Side-chain replacements in a minibinder against a bacterial acetyltransferase

The surface that the binder covered on its target, a bacterial acetyltransferase, comprised a strand, the glycine-rich loop after it, and a helical patch bearing proline, phenylalanine and lysine side chains. Every structure here, and every gain, loss or lack of change, was computed rather than measured.

Target sequence: MADIKQGDHKFYTGEDENNPETVITYNDVSDDQIEINHTGVPSEMGGQGLGTALVEAVVNYARDNGKKVSATCPFAAKVIEKHPEFQDVYKG

Starting binder, 71 residues: QLSREDLDIAWEAFIEMLADEDPEGPSPEIAALLPPGALDAVRAAYRRFHHGVSRERFIRFVLEVWRRAAQ

The predicted pose of the binder on its target:
Amino acid sequence: MADIKQGDHKFYTGEDENNPETVITYNDVSDDQIEINHTGVPSEMGGQGLGTALVEAVVNYARDNGKKVSATCPFAAKVIEKHPEFQDVYKG
Amino acid sequence: QLSREDLDIAWEAFIEMLADEDPEGPSPEIAALLPPGALDAVRAAYRRFHHGVSRERFIRFVLEVWRRAAQ
């Protein structure tokens, strides 16, 4: 599995939080809801499940902290829609 | 000519391919909704772009590929 680390309103891979190899970001909508707004996986790194793993990291964070998740990022929304196990925290 | 509806379907197909990580996608149901040249352009976009590409950049690329194929 990729070594996904938590940063400030993000989860990412790579050595530098400010220049990650891959990243997913979110913003706070309220105290109890976050919204995924961007997922970045370079095309040369595709096919390894990294995008799904990043979405899962956000979902797990939300679940562990009693938050709901929405997504303006189309990729993240599609991944959650295809994974019933992520939908306990998903607001659509 | 690609309609607005064709471009909406192309975008959905692209996002499905990213989520499924399938360069031979999208699913047959979605693929059947696209003109053949548009389907080729979507597959090219999957190979070209990362998961965070904007819809605008995607559309510009698809239209460019499609126009070249129509030449």
């Amino acid at each position: 599995m990729a070594d996904i680390k938590q940063g400030d309103h993000k989860f990412y891979t790579g050595e530098d939080e400010n220049n990650p190899e891959t990243v997913i970001t979110y913003n706070d909508v309220s105290d109890d809801q976050i919204e995924i707004n961007h997922t970045g996986v370079p095309s040369e790194m595709g096919g390894q499940g990294l995008g799904t793993a990043l979405v899962e990291a956000v979902v797990n964070y939300a679940r562990d902290n009693g938050k709901k998740v929405s997504a303006t990022c189309p990729f993240a929304a599609k991944v959650i829609e295809k994974h019933p196990e992520f939908q306990d925290v998903y607001k659509g | 000519q690609l309609s607005r509806e064709d471009l909406d379907i192309a975008w959905e197909a692209f996002i499905e391919m990213l989520a499924d990580e399938d360069p031979e996608g999208p699913s047959p149901e979605i693929a059947a909704l696209l003109p053949p040249g548009a389907l080729d352009a979507v597959r090219a976009a999957y190979r070209r772009f990362h998961h965070g590409v904007s819809r605008e950049r995607f559309i510009r690329f698809v239209l460019e590929v499609w126009r070249r194929a129509a030449q």

At the start, the binder's first helix lay against target Pro74, Phe75, Lys78 and Lys82. Binder Glu21 reached the target's loop at Gly47 to Gly49, and binder residues 50 to 52 ran alongside target Thr39 to Pro42. Each mutant was built on and compared with the best design so far, called the reference. All replacements were in the binder.

Mutant 1. D20G was evaluated for its effect on binding, and the prediction was unfavorable. Asp20, in the binder's first helix, had formed a salt bridge with target Lys82, whereas the glycine mutant could not be placed on the target with confidence. Glycine has no charge and tends to destabilize helices, so either property could have been responsible. The starting design remained the reference.

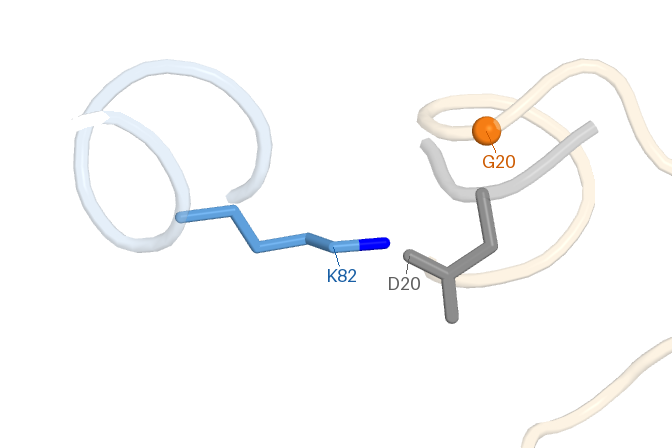
D20G beside target Lys82, with the old side chain in gray, the new one in orange and target residues in blue, as in all the close-ups. Throughout, dashed lines are the polar contacts of just the one model drawn; the description keeps to bonds found in a majority of the models.

Mutant 2. In this binder, D20N reduced predicted binding. Asparagine is close to aspartate in size and shape, but its neutral amide cannot form a salt bridge with target Lys82. Again no reliable complex emerged, which suggested that the negative charge mattered. The replacement was dropped.

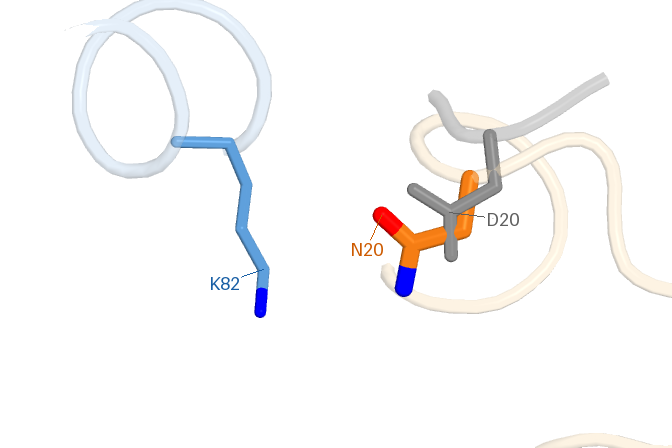
D20N beside target Lys82.

Mutant 3. The model indicated that E21D strengthened the interface. In the loop after the binder's first helix, Asp21 did what Glu21 had done, resting against target Gly47 and hydrogen bonding to the backbone of Gly47, Gln48 and Gly49. A carboxylate suits such a loop because it can accept hydrogen bonds from exposed backbone NH groups. The local contacts did not explain the gain, although elsewhere the backbone of binder Arg47 acquired a hydrogen bond to target Ser43. This mutant became the reference.

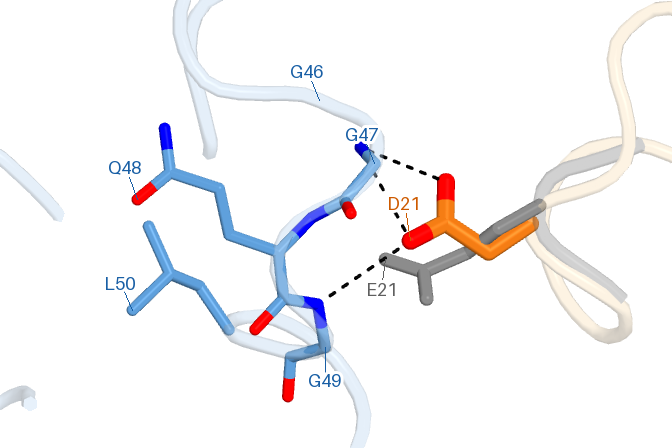
E21D beside the target stretch from Gly46 to Leu50.

Mutant 4. Under E16D+H50N, the predicted affinity moved upward. In the reference, Glu16 of the binder's first helix only grazed target Lys82, while the shorter Asp16 formed a salt bridge with it. Binder His50, in a loop, had loosely skirted target His38 to Ser43, and Asn50 settled against Gly40. Either closer contact could have helped, and both replacements were carried forward.

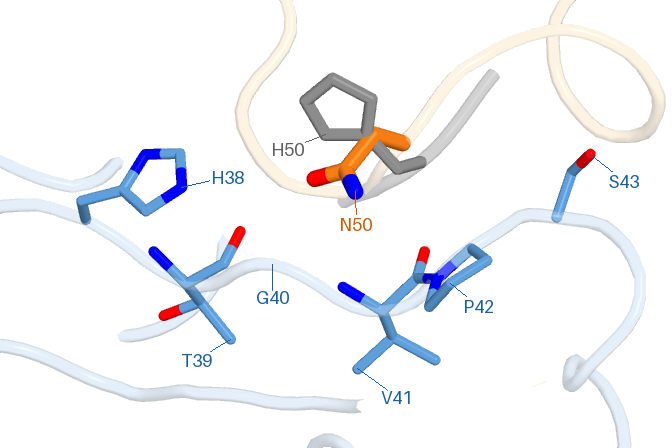
H50N beside the target stretch from His38 to Ser43.

Mutant 5. R48Y+F49L was evaluated, and the computed call was neutral. Both positions lay in the binder's third helix, in marginal contact with target Ser43. Tyr48 gained a hydrogen bond to that serine through its backbone, while Leu49 stayed as peripheral as Phe49. Binder His51 moved against target Ser43 but left Thr39 and Phe75, and binder Glu12 lost its salt bridge with target Lys78. Gains and losses may have cancelled, and the reference was unchanged.

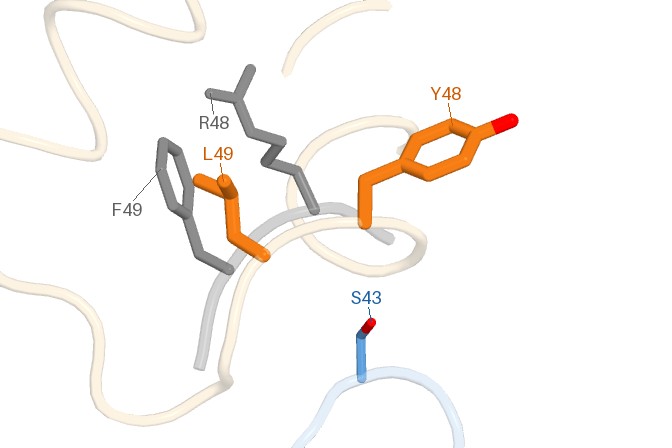
R48Y+F49L beside target Ser43.

Mutant 6. In this binder, D20G+N50G lowered predicted binding. Binder Gly20 only brushed target Lys82, with no salt bridge. Gly50 gave up the asparagine's contact with target Gly40 and merely skimmed Val41 to Ser43, and the backbone bond from binder Arg47 to target Ser43 disappeared. D20G had already been unfavorable alone, so the cost of N50G could not be judged. Neither was kept.

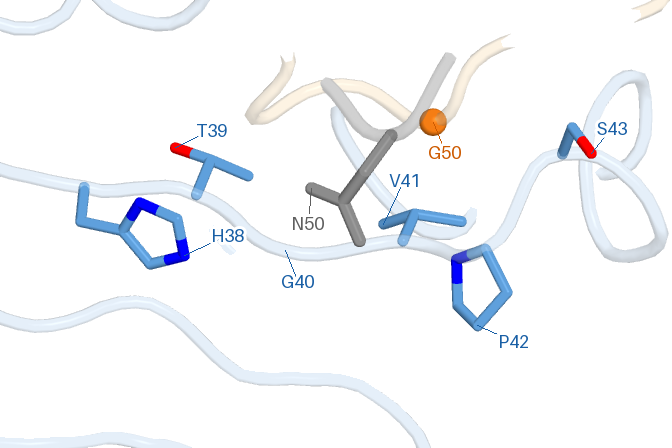
N50G beside the target stretch from His38 to Ser43.

Mutant 7. According to the model, L18R+D20N greatly weakened the interface, and the binder's position became uncertain. Leu18, in the binder's first helix, had lain against the ring of target Phe75. Arginine probably suited that nonpolar contact poorly, and it added positive charge to a helix facing target lysines. Asn20 also removed the charge that paired with target Lys82, so the arginine's share was not isolated. The reference stood.

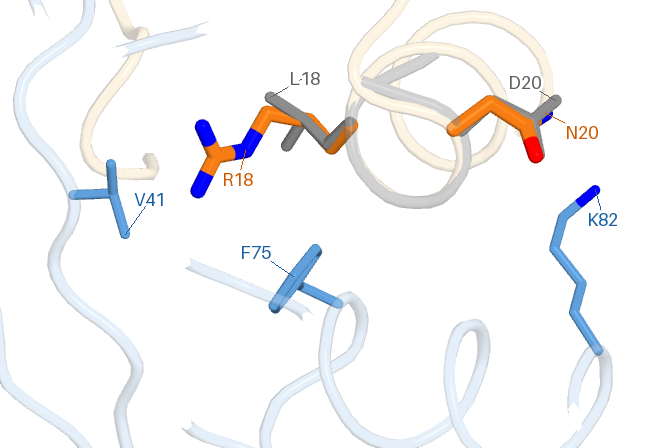
L18R+D20N, with the mutant laid onto the reference's pose, beside target Val41, Phe75 and Lys82.

Mutant 8. Under D20N+Y46F, the expected affinity fell sharply, and no dependable binding arrangement was found. Tyr46, in the binder's third helix, had only light contact with target Ser43 and Gly47, and phenylalanine removed just its hydroxyl. Loss of the salt bridge from binder Asp20 to target Lys82 probably contributed, but the contacts did not explain the size of the drop. Both replacements were discarded.

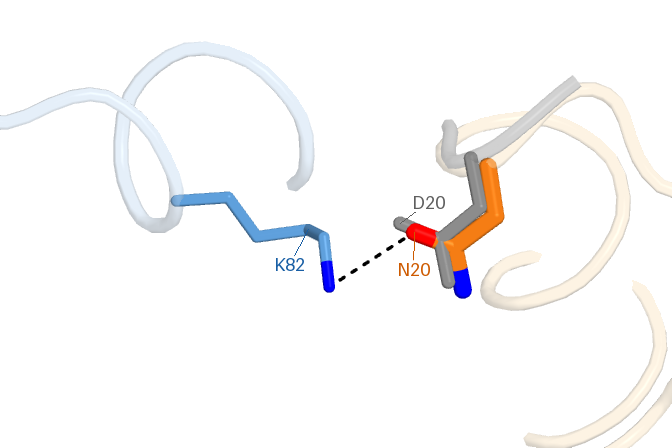
D20N beside target Lys82.

Mutant 9. R47K+F49L was assessed for its effect on binding, and the prediction was favorable. Binder Lys47 preserved the arginine's positive charge and its backbone hydrogen bond to target Ser43, and Leu49, like Phe49, hardly reached that serine. The only other change was that binder His51 lost contact with target Thr39, so the contacts offered no explanation for the gain. The pair entered the reference.

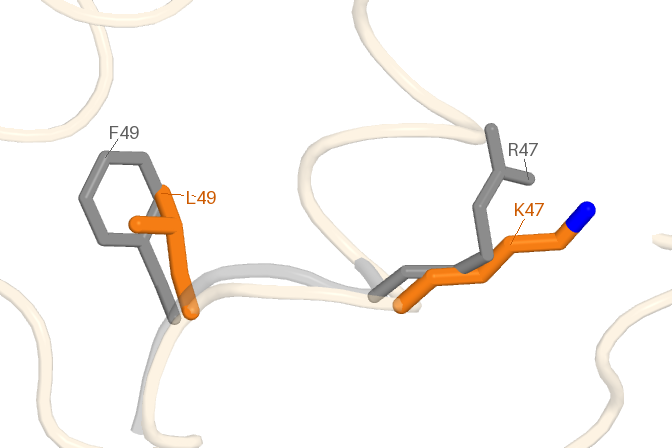
R47K+F49L, with no target residue close enough to be drawn.

Mutant 10. In this binder, R48K left predicted binding about the same. In the current reference, binder Arg48 hydrogen bonded to target Ser43 through its backbone, and Lys48 did likewise. A backbone bond needs no particular side chain, which was consistent with the tolerance of both lysine and, in mutant 5, tyrosine. Arg48 was retained.

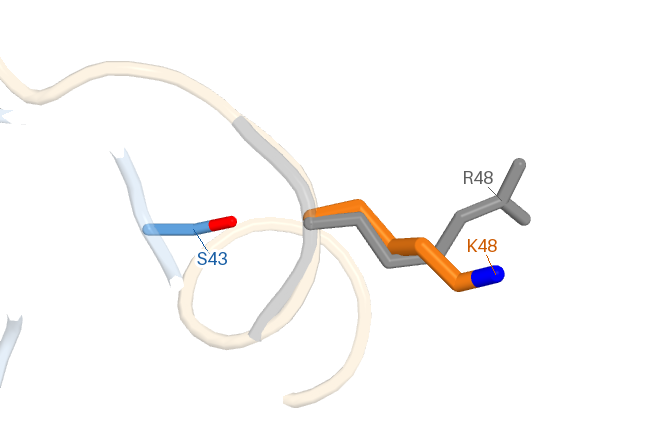
R48K beside target Ser43.

Mutant 11. The model indicated that D20H+K47T severely weakened the interface, leaving no trustworthy placement of the binder. Binder Asp20 had both leaned against target Lys82 and paired with its charge, which a mostly neutral histidine could not reproduce. Threonine, branched and less comfortable in a helix, may also have disturbed the backbone bond from binder position 47 to target Ser43. Neither was adopted.

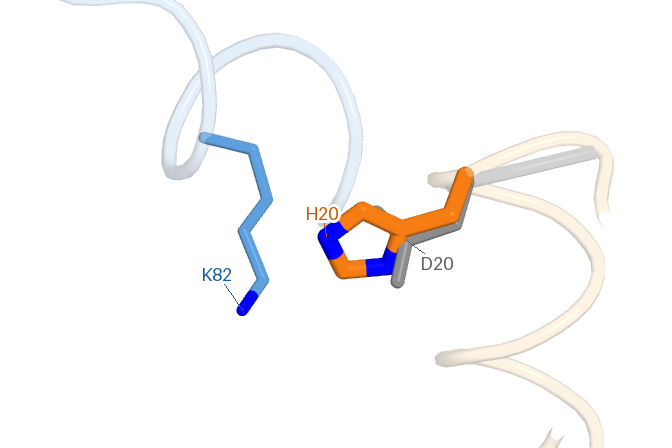
D20H beside target Lys82.

Mutant 12. Under A19S+D20E, the computed affinity dropped steeply. Binder Ala19 had nestled among target Lys78, Val79 and Lys82. Ser19 still touched Lys78 and hydrogen bonded to Lys82, but lost Val79. Binder Glu20 kept the salt bridge to Lys82 without the aspartate's close packing, and binder Asp21 lost its bond to the backbone of target Gln48. Keeping the charge was therefore not sufficient here. A polar group in a snug nonpolar spot, a longer acid, or both may have spoiled the fit, and the reference stayed.

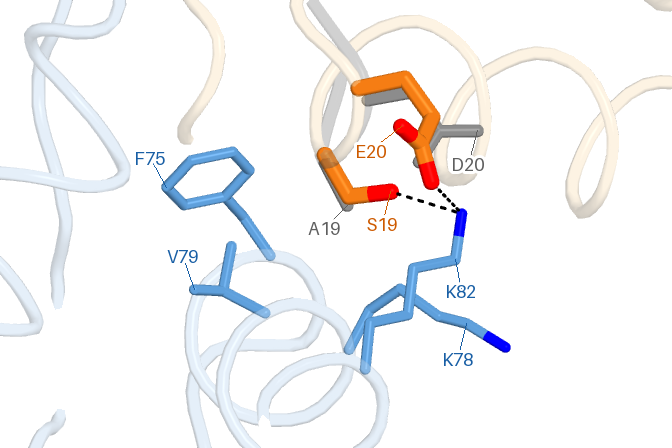
A19S+D20E beside target Phe75, Lys78, Val79 and Lys82.

Mutant 13. E12D+K47M was evaluated, and the predicted effect was strongly unfavorable. Glu12, in the binder's first helix, had formed a salt bridge with target Lys78, but Asp12 made no lasting contact, perhaps because it was too short. Binder Met47 kept only a faint contact with target Ser43 in place of the backbone bond. The binder also shifted on the target, with its Ala19 leaving target Lys82 and its Asn50 losing both the contact with Gly40 and a bond to the Val41 backbone. The damage could not be assigned to one replacement, and neither was kept.

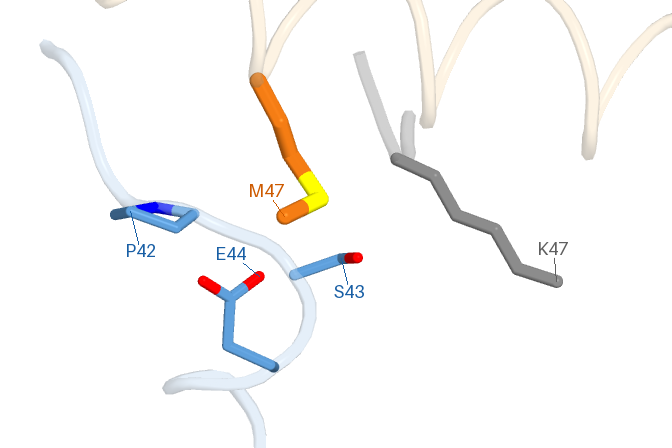
K47M, with the reference binder laid onto the new pose, beside target Pro42, Ser43 and Glu44.

Mutant 14. In this binder, D21E+R57E boosted predicted binding. The restored Glu21 met target Gly47 and the backbone of Gly47 to Gly49 just as Asp21 had. Position 57, in the binder's fourth helix, had no persistent target contact with either side chain. The contacts did not account for the gain. The charge reversal may have acted indirectly, or the preferred acid at position 21 may have changed with the replacements made since mutant 3. Both were carried forward.

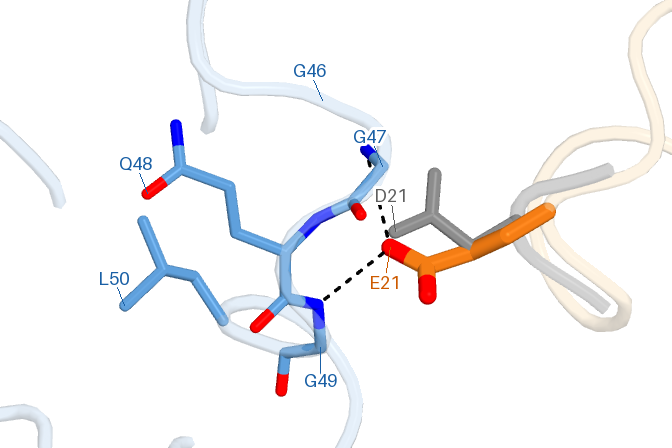
D21E beside the target stretch from Gly46 to Leu50.

Mutant 15. By the model's estimate, N50Y+H51L strengthened the interface. Binder Asn50 had touched target Gly40 and Val41 and bonded to the Val41 backbone. The larger Tyr50 spread across target Val41, Pro42, Ser43 and Gly46 and hydrogen bonded to the backbone of Gly47. Binder Leu51 gave up the histidine's side-chain bond to the Val41 backbone, but kept the backbone-to-backbone bond and the contacts with Val41 and Phe75, and added Thr39. The broader, more hydrophobic coverage apparently outweighed losses elsewhere: binder Asp16 no longer paired with target Lys82, Asp20 packed less closely against it, and binder Lys47 lost its bond to target Ser43. This mutant became the reference.

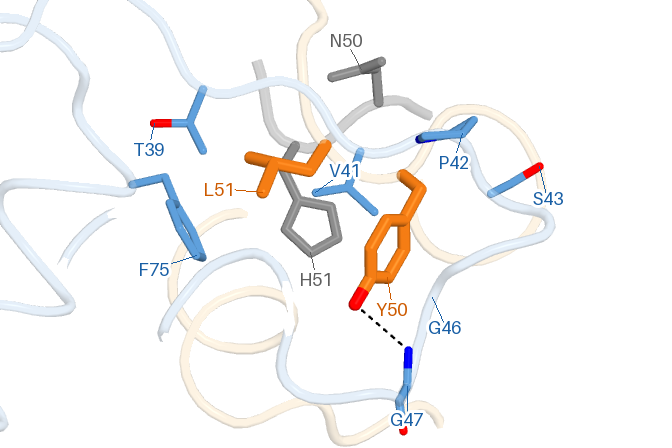
N50Y+H51L beside target Thr39, Val41, Pro42, Ser43, Gly46, Gly47 and Phe75.

Mutant 16. Under A19W+Y50S, the predicted affinity moved far downward, and the complex could no longer be modelled with confidence. Tryptophan was probably too bulky for the space binder Ala19 occupied against target Lys78 and Lys82. Serine was too small to reproduce the reach of binder Tyr50 along the target's loop. Either could have caused the loss, and both were rejected.

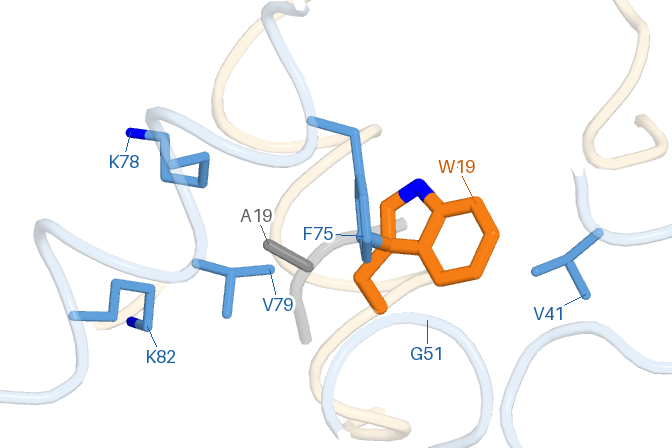
A19W beside target Val41, Gly51, Phe75, Lys78, Val79 and Lys82.

The best design overall was mutant 15, which carried E16D+R47K+F49L+N50Y+H51L+R57E relative to the start, with position 21 back at glutamate. It was predicted to bind far better than the starting design, and its interface was modelled with confidence.

Final binder: QLSREDLDIAWEAFIDMLADEDPEGPSPEIAALLPPGALDAVRAAYKRLYLGVSREEFIRFVLEVWRRAAQ

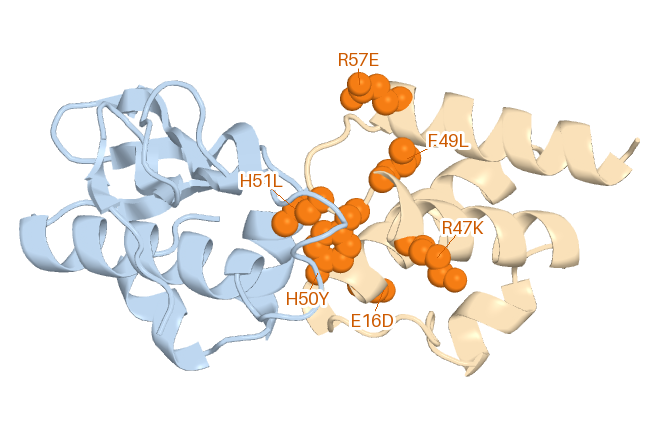
The final complex, with the target in pale blue, the binder in pale orange and the side chains that differ from the start as orange spheres.

For this target, the predictions favored a helix that combined nonpolar contacts with acids facing the lysines. In the final design, binder Trp11 and Ile15 covered target Pro74, and Leu18 met Phe75, although none was varied alone. Binder Glu12 and Asp16 paired with target Lys78, and Asp20 with Lys82. The evidence was clearest for Asp20, since every mutant that replaced it fared worse. Beside it, the small, nonpolar Ala19 appeared to suit the tight space against the lysines.

Along the target's strand and loop, the predictions favored an acid of either length at binder position 21 to engage the Gly47 to Gly49 backbone. They also favored Tyr50 together with Leu51, an aromatic ring across the loop and a hydrophobic side chain against target Thr39, Val41 and Phe75, with the backbone bond to Val41 preserved. Binder positions 48 and 49 seemed tolerant. The main thing to avoid was removing the charge at position 20. On weaker evidence from paired replacements, the predictions also argued against a longer acid there, arginine at 18, a polar or bulky residue at 19, a shorter acid at 12, threonine or methionine at 47, and a very small residue at 50.